# Shaping an antibody against the death effector domain of caspase-10

Let's begin with a glycine. It sits in a loop of our target, the death effector domain of human caspase-10, with no side chain to shield its backbone. Hydrophobic residues flank it, and the nearby helices offer lysines, glutamates and a phenylalanine.

Here is the target: SFREKLLIIDSNLGVQDVENLKFLCIGLVPNKKLEKSSSASDVFEHLLAEDLLSEEDPFFLAELLYIIRQKKLLQHLNC

And here is the starting binder, an antibody Fv: VH: QVQLVQSGAEVKKPGASVKVSCKAFGYTFLDHSIHWVRQAPGQGLEWVGWIKPALGVTKYAQKFQGRVTMTRDTSISTAYMELSRLRSDDTAVYYCARQDPLGGGDLLAVWGQGTMVTVSS VL: DIQMTQSPSSVSASVGDRVTIACRASQDIDDMLNWYQQRPGKAPQLLIYAADRLHSGVPSRFSGSGSGTDFTLTINSLQPEDFATYYCQQTYVSRTTFGGGTKLEIK

Here is the predicted structure of the unmutated complex.
């Protein structure tokens, strides 16, 4: 399922990767929710809730992963 | 020193489009989202949308979906709001405001001076 | 969309009075609410963020309270410069919304 693919991506991201994702999401996700995020999965849930991520439209997440130099993880997304 | 300077007043006919600019000074333009908020004469504040300049990501109020386009030119630290198919009830002052994600809040502490857009037949 | 309802729509008061303005959200927004002051002909100015935190430079006679759906802005000992319109804003979701405003007039 899509959520399983997101978990696989999360398992391949380190602490610095998560901080970089949170930085890129400043201004897109309400700051209080972003500050409370401790994993990539937390960030993904906020992107889903804000309609910035879906199985049909994963391209924004793909761009984020590319920016943080995790290009290999794009293989898990339908793009 | 941080400030937002908007383009001058516009007078338009119904059916036309208007493009308002908002130039940022005194900070790193890419680091903060820019909101657009309008206010019709004698009325309250109405959120139009925001743009995150670094990625060009936008979100619009449902009311404006399909009529508004927000863009930016990062080389000159400027955000734009274009509103099409103008009607007389689009007459308003249009503000840009910088979002600051400070202290657990998403606050709008820095506002442009406003741009009056008048739509009259 | 999250609807923000302010009450009253206007209030008349004298210098030195204490005034309370209410804002109600259509759903639980935690403490993710800001208050703004707008004088005639001017852009809005931030007063309070995160329901109860004063923005830098805002006089201590302003205070905010509330969480969930019910929020209050209180002005103690009104000054002449406080006669303005006040707006609440939810920031719980990125599609932010403002309340309809409360106009504070001199009596």
């Amino acid at each position: 399922s899509f959520r399983e693919k997101l978990l696989i991506i999360d398992s391949n991201l380190g602490v610095q990767d998560v901080e970089n994702l949170k930085f890129l999401c400043i201004g897109l996700v309400p700051n209080k929710k972003l500050e409370k995020s401790s994993s990539a999965s937390d960030v993904f849930e906020h992107l889903l809730a804000e309609d910035l991520l879906s199985e049909e439209d994963p391209f924004f997440l793909a761009e984020l992963l590319y920016i943080i130099r995790q290009k290999k993880l794009l293989q898990h997304l339908n793009c | 020193q941080v400030q937002l300077v908007q383009s001058g007043a516009e007078v338009k006919k119904p059916g036309a489009s208007v493009k308002v600019s908002c130039k940022a000074f005194g900070y790193t333009f890419l680091d903060h989202s820019i909101h657009w908020v309008r206010q019709a004469p004698g009325q309250g504040l109405e959120w139009v949308g925001w743009i995150k300049p670094a990625l060009g990501v936008t979100k619009y109020a449902q009311k404006f979906q399909g009529r508004v386009t927000m863009t930016r030119d990062t080389s000159i630290s400027t955000a734009y709001m274009e509103l099409s198919r103008l009607r007389s009830d689009d007459t308003a002052v249009y503000y840009c405001a910088r979002q600051d994600p400070l202290g657990g809040g998403d606050l709008l502490a820095v506002w442009g001076q406003g741009t009056m857009v008048t739509v009259s037949s | 969309d999250i609807q923000m309802t302010q009450s009253p729509s206007s209030v008349s008061a004298s210098v030195g009075d204490r005034v309370t303005i209410a804002c109600r959200a259509s759903q639980d927004i935690d403490d993710m609410l800001n208050w703004y002051q707008q004088r005639p002909g001017k852009a809005p100015q931030l007063l309070i963020y995160a329901a109860d935190r004063l923005h830098s430079g805002v006089p201590s006679r302003f205070s905010g309270s509330g969480s969930g759906t019910d929020f209050t802005l209180t002005i103690n000992s009104l000054q002449p410069e406080d006669f303005a319109t006040y707006y609440c804003q939810q920031t719980y979701v990125s599609r932010t919304t403002f309340g309809g405003g409360t106009k504070l007039e001199i009596k």

Every structure and outcome here is computed, and none is measured. Residues are numbered sequentially along each chain, not by an antibody convention.

Our glycine is target Gly27. The heavy chain covers its loop, the light chain meets target Lys32 and Lys33, and both reach target Glu50. A script chooses the changes, and each candidate is built on the best design so far, which we call the reference, and compared with it.

## 1. Heavy-chain Lys59→Arg / light-chain Tyr92→Gly / light-chain Val93→Phe

Heavy-chain Lys59 forms a salt bridge with target Glu50 and hydrogen-bonds to its backbone. Light-chain Tyr92 lies against target Lys33, while light-chain Val93 grazes target Pro30, Lys33 and Glu50. With all three replaced, predicted engagement of the target wanes sharply.

The arginine keeps the lysine's bonds and adds target Leu28 and Leu52, and the phenylalanine meets target Ala49 and Glu50. The glycine keeps only a backbone hydrogen bond, and heavy-chain hydrogen bonds to target Ile26 and Gly27 disappear. These losses may outweigh the gains, but we cannot single out a change.

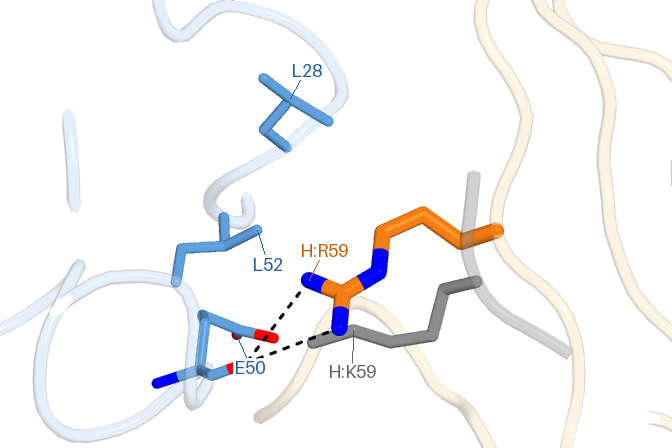
Heavy-chain Lys59→Arg, with the old side chain gray, the new one orange, and target Leu28, Glu50 and Leu52 blue. The close-ups each come from a single predicted structure, whose polar contacts are dashed; the description keeps to bonds found in a majority of the models.

## 2. Light-chain Asp52→Ser

Light-chain Asp52, in CDR-L2, has no lasting contact with the target. The prediction for the serine candidate is essentially no change in affinity, so the reference stays.

Serine makes no lasting contact either, which probably explains the indifference. A salt bridge appears between light-chain Arg95 and target Asp51, without evident benefit.

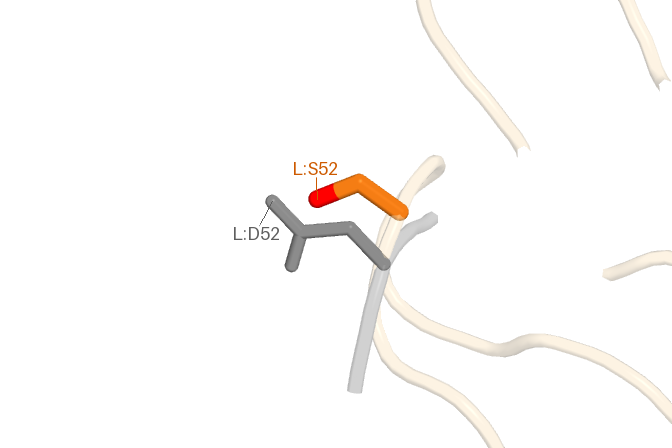
Light-chain Asp52→Ser, with no target residue near enough to draw.

## 3. Light-chain Thr91→Tyr

Light-chain Thr91, in CDR-L3, only brushes target Pro30. Once tyrosine is in the sequence, affinity is expected to be higher, and this candidate becomes the reference.

Yet the tyrosine also only brushes that proline. Its ring might steady the binder's own loops, but the contacts do not explain the gain.

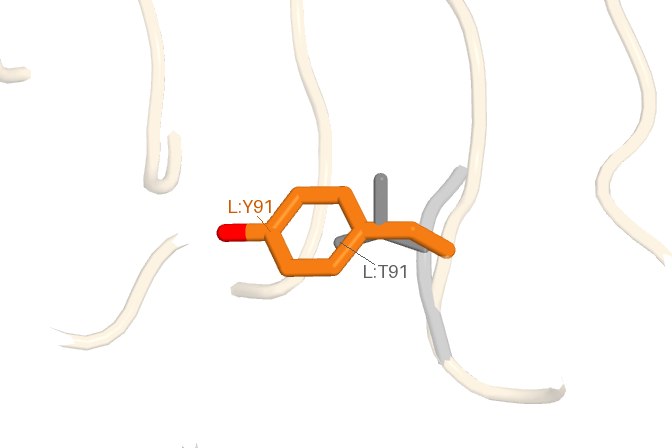
Light-chain Thr91→Tyr, with no target residue close enough to show.

## 4. Heavy-chain Ser33→Asn

Now we come to our glycine. Heavy-chain Ser33, in CDR-H1, hydrogen-bonds to the backbone of target Gly27. Compared with the reference, asparagine is predicted to enhance affinity greatly, and we carry it forward.

Asparagine keeps the hydrogen bond and also settles against the glycine. A glycine lets a partner come very close, and the slightly longer polar side chain plausibly fills space that serine leaves empty.

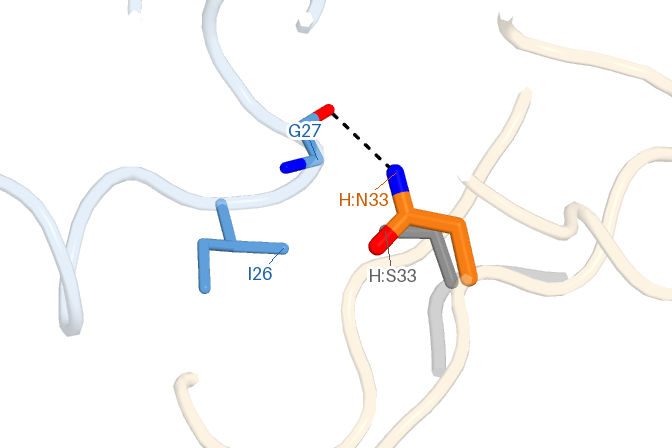
Heavy-chain Ser33→Asn beside target Ile26 and Gly27.

## 5. Light-chain Val93→Thr

Light-chain Val93 sits at the fringe of target Pro30, Lys33 and Glu50. Once it becomes threonine, the binder is expected to grip about as tightly as the reference does, so valine stays.

Threonine has a similar shape, and its contacts remain faint, which may be why little happens. Nearby, heavy-chain Lys59 trades its salt bridge with target Glu50 for contact with target Leu52.

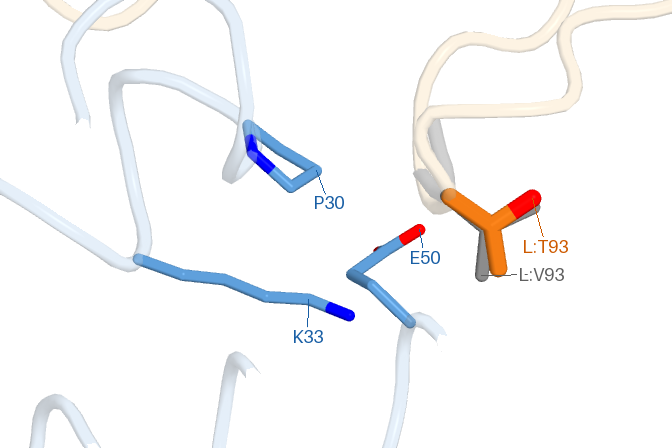
Light-chain Val93→Thr near target Pro30, Lys33 and Glu50.

## 6. Light-chain Tyr91→Thr

Here light-chain Tyr91, in glancing contact with target Pro30, returns to threonine. Modelled engagement wanes, and the reference keeps its tyrosine.

This agrees with candidate 3 and is just as hard to explain. Threonine still skims the proline, and contacts even appear elsewhere, including the bridge from light-chain Arg95 to target Asp51. More contacts need not mean a better design.

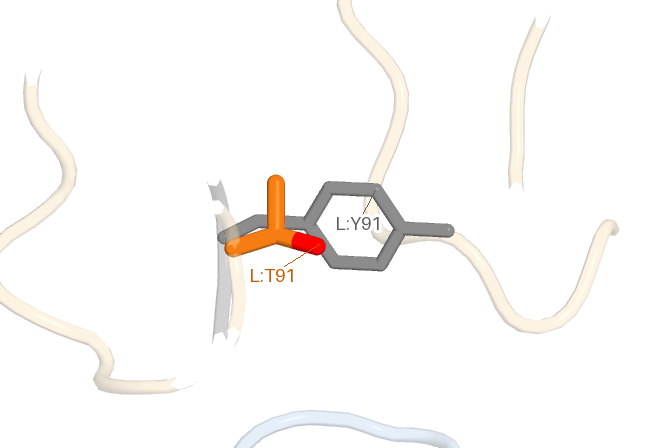
Light-chain Tyr91→Thr, with no target residue within drawing range.

## 7. Light-chain Ser94→Arg

Light-chain Ser94, in CDR-L3, hydrogen-bonds to target Glu50 through both its backbone and its hydroxyl. The arginine candidate shows a computed loss in affinity.

You might expect arginine to pair with glutamate, but no such bridge forms. It keeps the backbone bond and lies across target Leu28, Val29, Pro30 and Glu50, while heavy-chain Lys59 loses its bridge to that glutamate. Trading a well-placed hydroxyl for bulk is the likely cost.

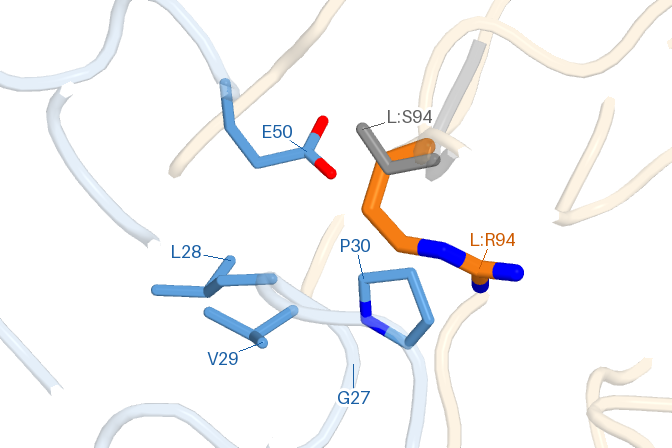
Light-chain Ser94→Arg with target Gly27, Leu28, Val29, Pro30 and Glu50.

## 8. Heavy-chain Leu55→Phe / light-chain Asp52→Ser / light-chain Tyr91→Thr

Heavy-chain Leu55, in CDR-H2, rests on target Phe60. Light-chain Asp52 has no steady partner on the target, and light-chain Tyr91 hardly reaches target Pro30. Once all three changes are in, predicted affinity is slightly higher, and all three enter the reference.

The phenylalanine spreads across target Leu24, Phe60, Glu63, Leu64 and Ile67, a mostly hydrophobic patch suited to an aromatic ring. The two light-chain positions gain no contacts, while the backbone of heavy-chain Gly105 gains a hydrogen bond to target Asn31. It is tempting to credit the ring, but this result belongs to the combination.

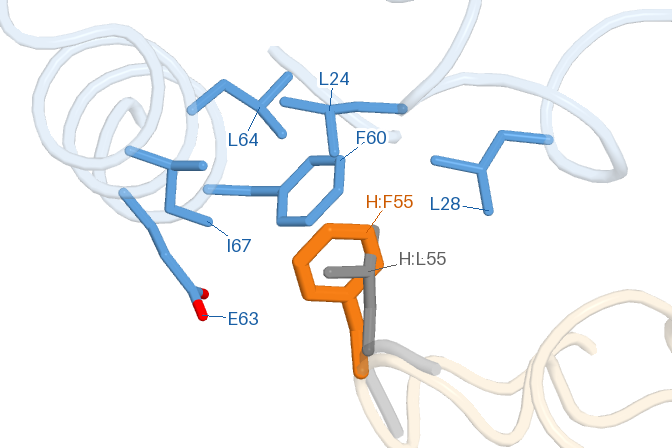
Heavy-chain Leu55→Phe among target Leu24, Leu28, Phe60, Glu63, Leu64 and Ile67.

## 9. Heavy-chain Pro101→Arg

Heavy-chain Pro101, in CDR-H3, leans on target Ile26 and Asn31. Arginine is predicted to roughly preserve affinity, and the reference stands.

It meets the same two residues, although heavy-chain Phe55 slips off target Glu63. Since such different side chains serve about equally, this position seems tolerant.

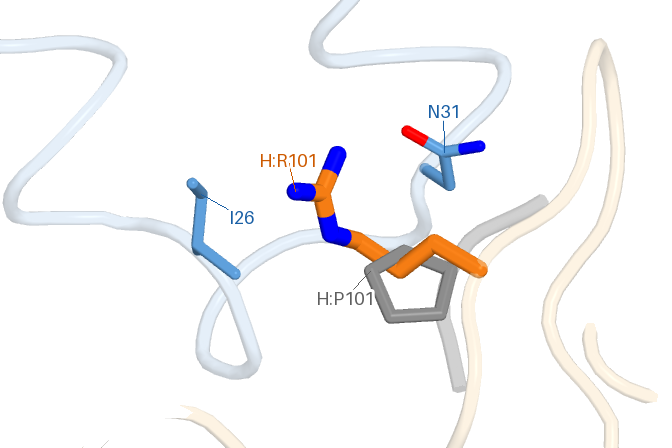
Heavy-chain Pro101→Arg next to target Ile26 and Asn31.

## 10. Light-chain Val93→Met

We return to light-chain Val93 and its faint contacts with target Pro30, Lys33 and Glu50. With methionine there, the modelled binder grips about as tightly as the reference, which we keep.

The longer side chain also reaches target Ala49, but everything it touches remains marginal, so this looks like an edge position. The salt bridge from heavy-chain Lys59 to target Glu50 disappears without an evident net cost.

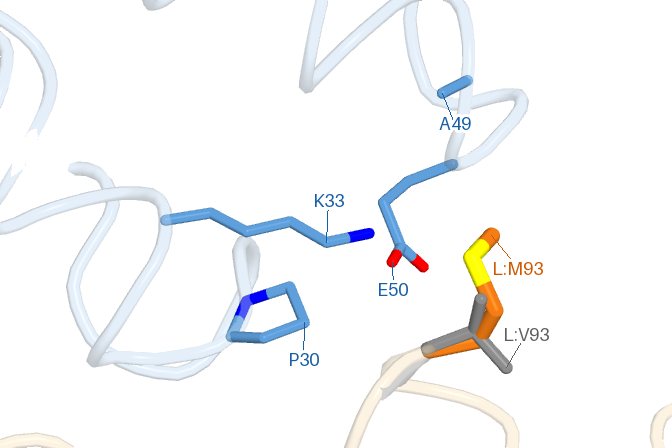
Light-chain Val93→Met near target Pro30, Lys33, Ala49 and Glu50.

## 11. Heavy-chain Phe55→Leu

Heavy-chain Phe55, covering the patch around target Phe60, goes back to leucine. Predicted engagement persists almost unchanged, and phenylalanine stays in the reference.

Leucine holds only target Phe60. Elsewhere, heavy-chain Pro101 gains a backbone hydrogen bond to target Asn31, and light-chain Arg95 bridges to target Asp51. These may compensate, or a modest hydrophobic contact may be enough. Either way, the ring alone shows no clear advantage.

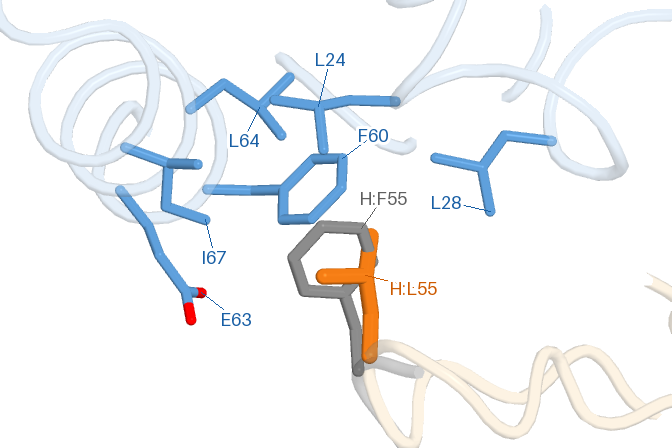
Heavy-chain Phe55→Leu among target Leu24, Leu28, Phe60, Glu63, Leu64 and Ile67.

## 12. Light-chain Ser94→Arg

Light-chain Ser94 still holds target Glu50 by backbone and hydroxyl, and arginine now replaces it in the newer reference. The prediction is a large loss in affinity.

Again the hydroxyl's bond goes, and arginine stretches over target Leu28, Val29, Pro30 and Glu50. This time heavy-chain Val57 leaves target Leu28, and heavy-chain Phe55 leaves target Glu63 and Leu64. Heavy-chain Lys59 keeps its bridge, so the missing hydroxyl and added bulk better explain both results at this position.

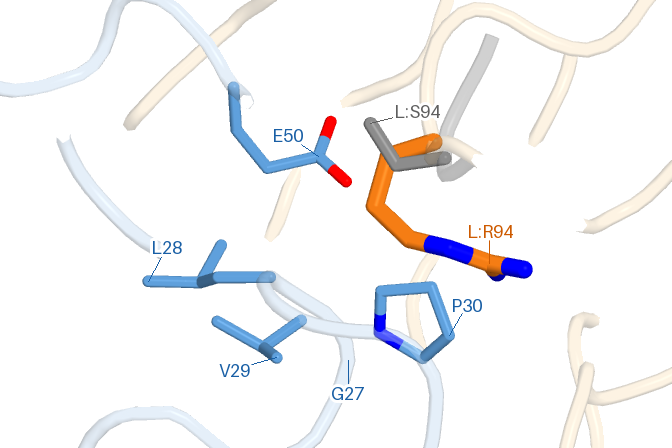
Light-chain Ser94→Arg alongside target Gly27, Leu28, Val29, Pro30 and Glu50.

## 13. Heavy-chain Leu102→Asp

Heavy-chain Leu102, in CDR-H3, just grazes target Asn31. Once aspartate takes its place, computed affinity is lower.

The direct contact stays slight. However, the backbone hydrogen bond to target Asn31 shifts from heavy-chain Gly105 to heavy-chain Pro101, and heavy-chain Lys59 loses its salt bridge. The new charge may unsettle the loop, though the contacts give no firm answer.

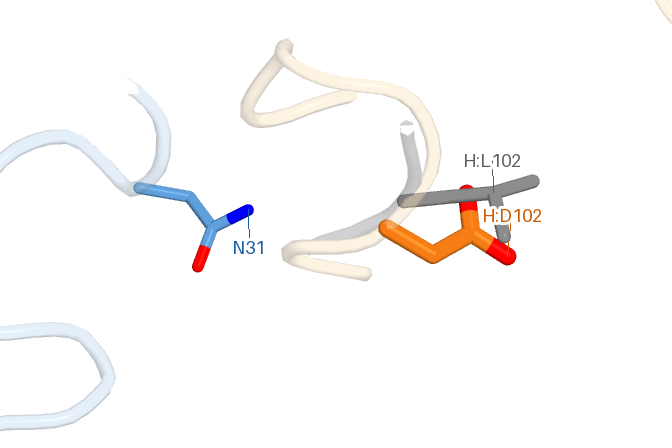
Heavy-chain Leu102→Asp beside target Asn31.

## 14. Heavy-chain Trp50→Val

Heavy-chain Trp50, in CDR-H2, presses against target Leu28. Compared with the reference, valine is predicted to reduce affinity greatly.

Valine scarcely reaches target Gly27 and Leu28. Despite some new contacts elsewhere, heavy-chain Phe55 loses target Phe60, Glu63 and Leu64. Being hydrophobic is apparently not enough here: the large ring probably both covers the leucine and helps position the rest of CDR-H2.

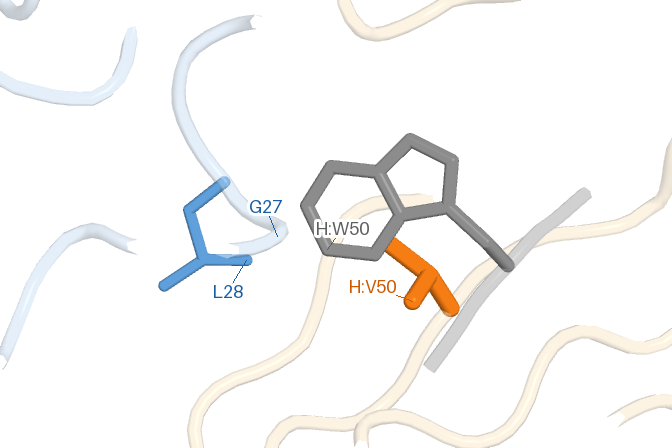
Heavy-chain Trp50→Val with target Gly27 and Leu28.

## 15. Heavy-chain Pro101→Met / heavy-chain Gly105→Ser / light-chain Met32→Asp

Heavy-chain Pro101 touches target Ile26 and Asn31, heavy-chain Gly105 hydrogen-bonds to that asparagine, and light-chain Met32 lies along target Lys32. Once these changes are made, the binder is expected to grip more loosely than the reference.

Methionine keeps the proline's partners. Serine loses the glycine's bond, although heavy-chain Gly104 picks up backbone bonds to target Asn31 and Lys32. The aspartate bridges to target Lys32, but light-chain Asp30 loses its own bridge there. Crowded negative charges or a reshaped CDR-H3 could be responsible, and we cannot separate them.

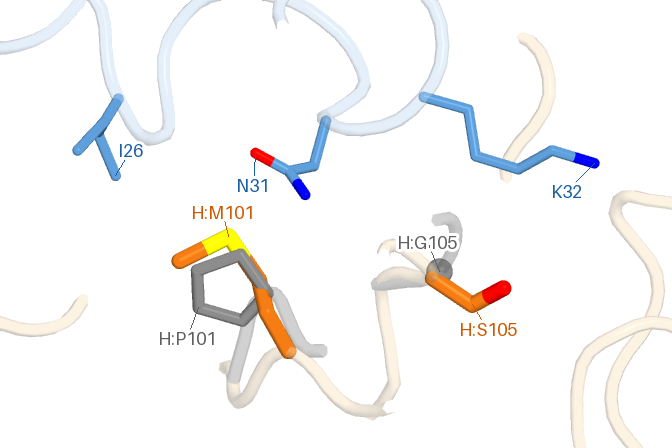
Heavy-chain Pro101→Met / Gly105→Ser near target Ile26, Asn31 and Lys32.

## 16. Heavy-chain Phe55→Asn

Heavy-chain Phe55, lying across target Leu24, Phe60, Glu63, Leu64 and Ile67, now becomes asparagine. Modelled engagement wanes.

Asparagine only skims target Phe60, and heavy-chain Val57 loses that residue too, among other shifts. Since leucine is tolerated here and the similarly sized asparagine is not, hydrophobic character seems to matter more than the ring itself.

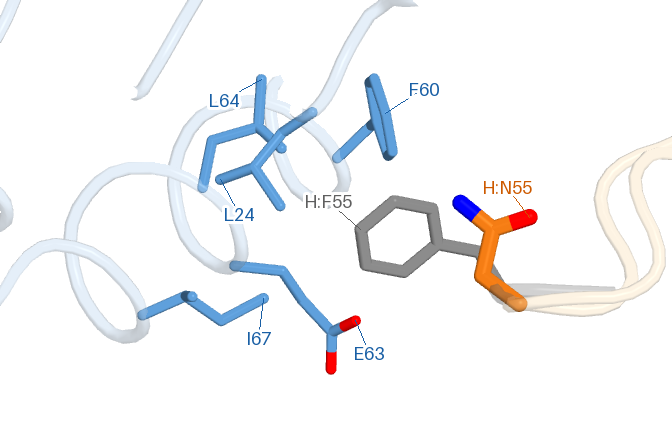
Heavy-chain Phe55→Asn facing target Leu24, Phe60, Glu63, Leu64 and Ile67.

## 17. Heavy-chain Asn33→Ser / Phe55→Leu / Gln99→Phe

Heavy-chain Asn33 bonds to and nestles against target Gly27, which heavy-chain Gln99 only brushes. Heavy-chain Phe55 covers the hydrophobic patch. This candidate shows a predicted loss in affinity.

The new phenylalanine does rest on target Gly27, but the serine makes no hydrogen bond there, and the leucine keeps only target Phe60. Candidates 4 and 11 make losing the asparagine a reasonable suspect, though heavy-chain Gln99→Phe is never tested alone.

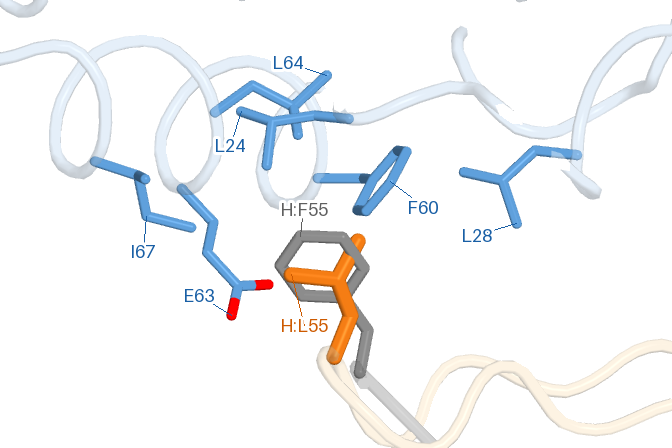
Heavy-chain Phe55→Leu with target Leu24, Leu28, Phe60, Glu63, Leu64 and Ile67.

## 18. Heavy-chain Asn33→Val / Val57→Lys / Gly105→Ser

Heavy-chain Asn33 holds target Gly27, heavy-chain Val57 touches target Leu28 and Phe60, and heavy-chain Gly105 bonds to target Asn31. With the three replacements in the sequence, affinity is expected to be lower.

The new valine still contacts target Gly27, but its side chain cannot hydrogen-bond. Lysine keeps target Phe60 and exchanges target Leu28 for Leu52, bringing charge to a hydrophobic surface. Serine again loses the bond to target Asn31. Any of these could contribute.

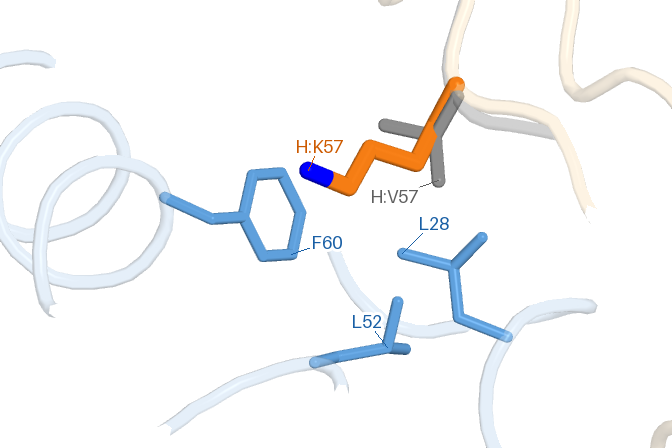
Heavy-chain Val57→Lys beside target Leu28, Leu52 and Phe60.

## What this target wants from a binder

The best design overall is candidate 8: VH: QVQLVQSGAEVKKPGASVKVSCKAFGYTFLDHNIHWVRQAPGQGLEWVGWIKPAFGVTKYAQKFQGRVTMTRDTSISTAYMELSRLRSDDTAVYYCARQDPLGGGDLLAVWGQGTMVTVSS VL: DIQMTQSPSSVSASVGDRVTIACRASQDIDDMLNWYQQRPGKAPQLLIYAASRLHSGVPSRFSGSGSGTDFTLTINSLQPEDFATYYCQQTYVSRTTFGGGTKLEIK

It differs from the start by heavy-chain Ser33→Asn / Leu55→Phe and light-chain Asp52→Ser. It is predicted to bind far better than the start, and its interface is modelled with confidence.

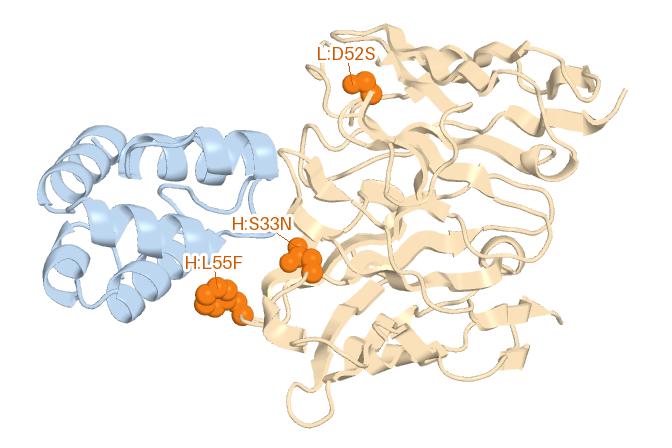
The whole final complex, with the target pale blue, the binder pale orange, and side chains that differ from the start as orange spheres.

So what do the predictions favor? At the center, they favor a close fit around target Gly27 and Leu28. Asparagine at heavy-chain position 33 supplies both a hydrogen bond and snug contact, and gives the clearest gain from a single change. Beside it, the bulky heavy-chain Trp50 covers target Leu28, and heavy-chain Lys52 bonds to the backbone of target Ile26.

Over target Phe60, they favor a hydrophobic side chain, phenylalanine or leucine, at heavy-chain position 55, with heavy-chain Val57 alongside. At target Glu50, they favor the small hydroxyl of light-chain Ser94, while the salt bridge from heavy-chain Lys59 appears more dispensable.

The remaining contacts are less directly tested. Heavy-chain Pro101, Gly105 and Asp106 surround target Asn31, light-chain Asp30, Asp31 and Met32 meet target Lys32, and light-chain Tyr92 lies against target Lys33. Tyrosine at light-chain position 91 is favored in both single-change comparisons, although the best design lacks it. Light-chain positions 52 and 93 and heavy-chain position 101 tolerate the single changes tried.

Finally, the predictions argue against shrinking heavy-chain Trp50, making heavy-chain position 55 polar, placing aspartate at heavy-chain position 102, or putting arginine at light-chain position 94, even with a target glutamate right beside it.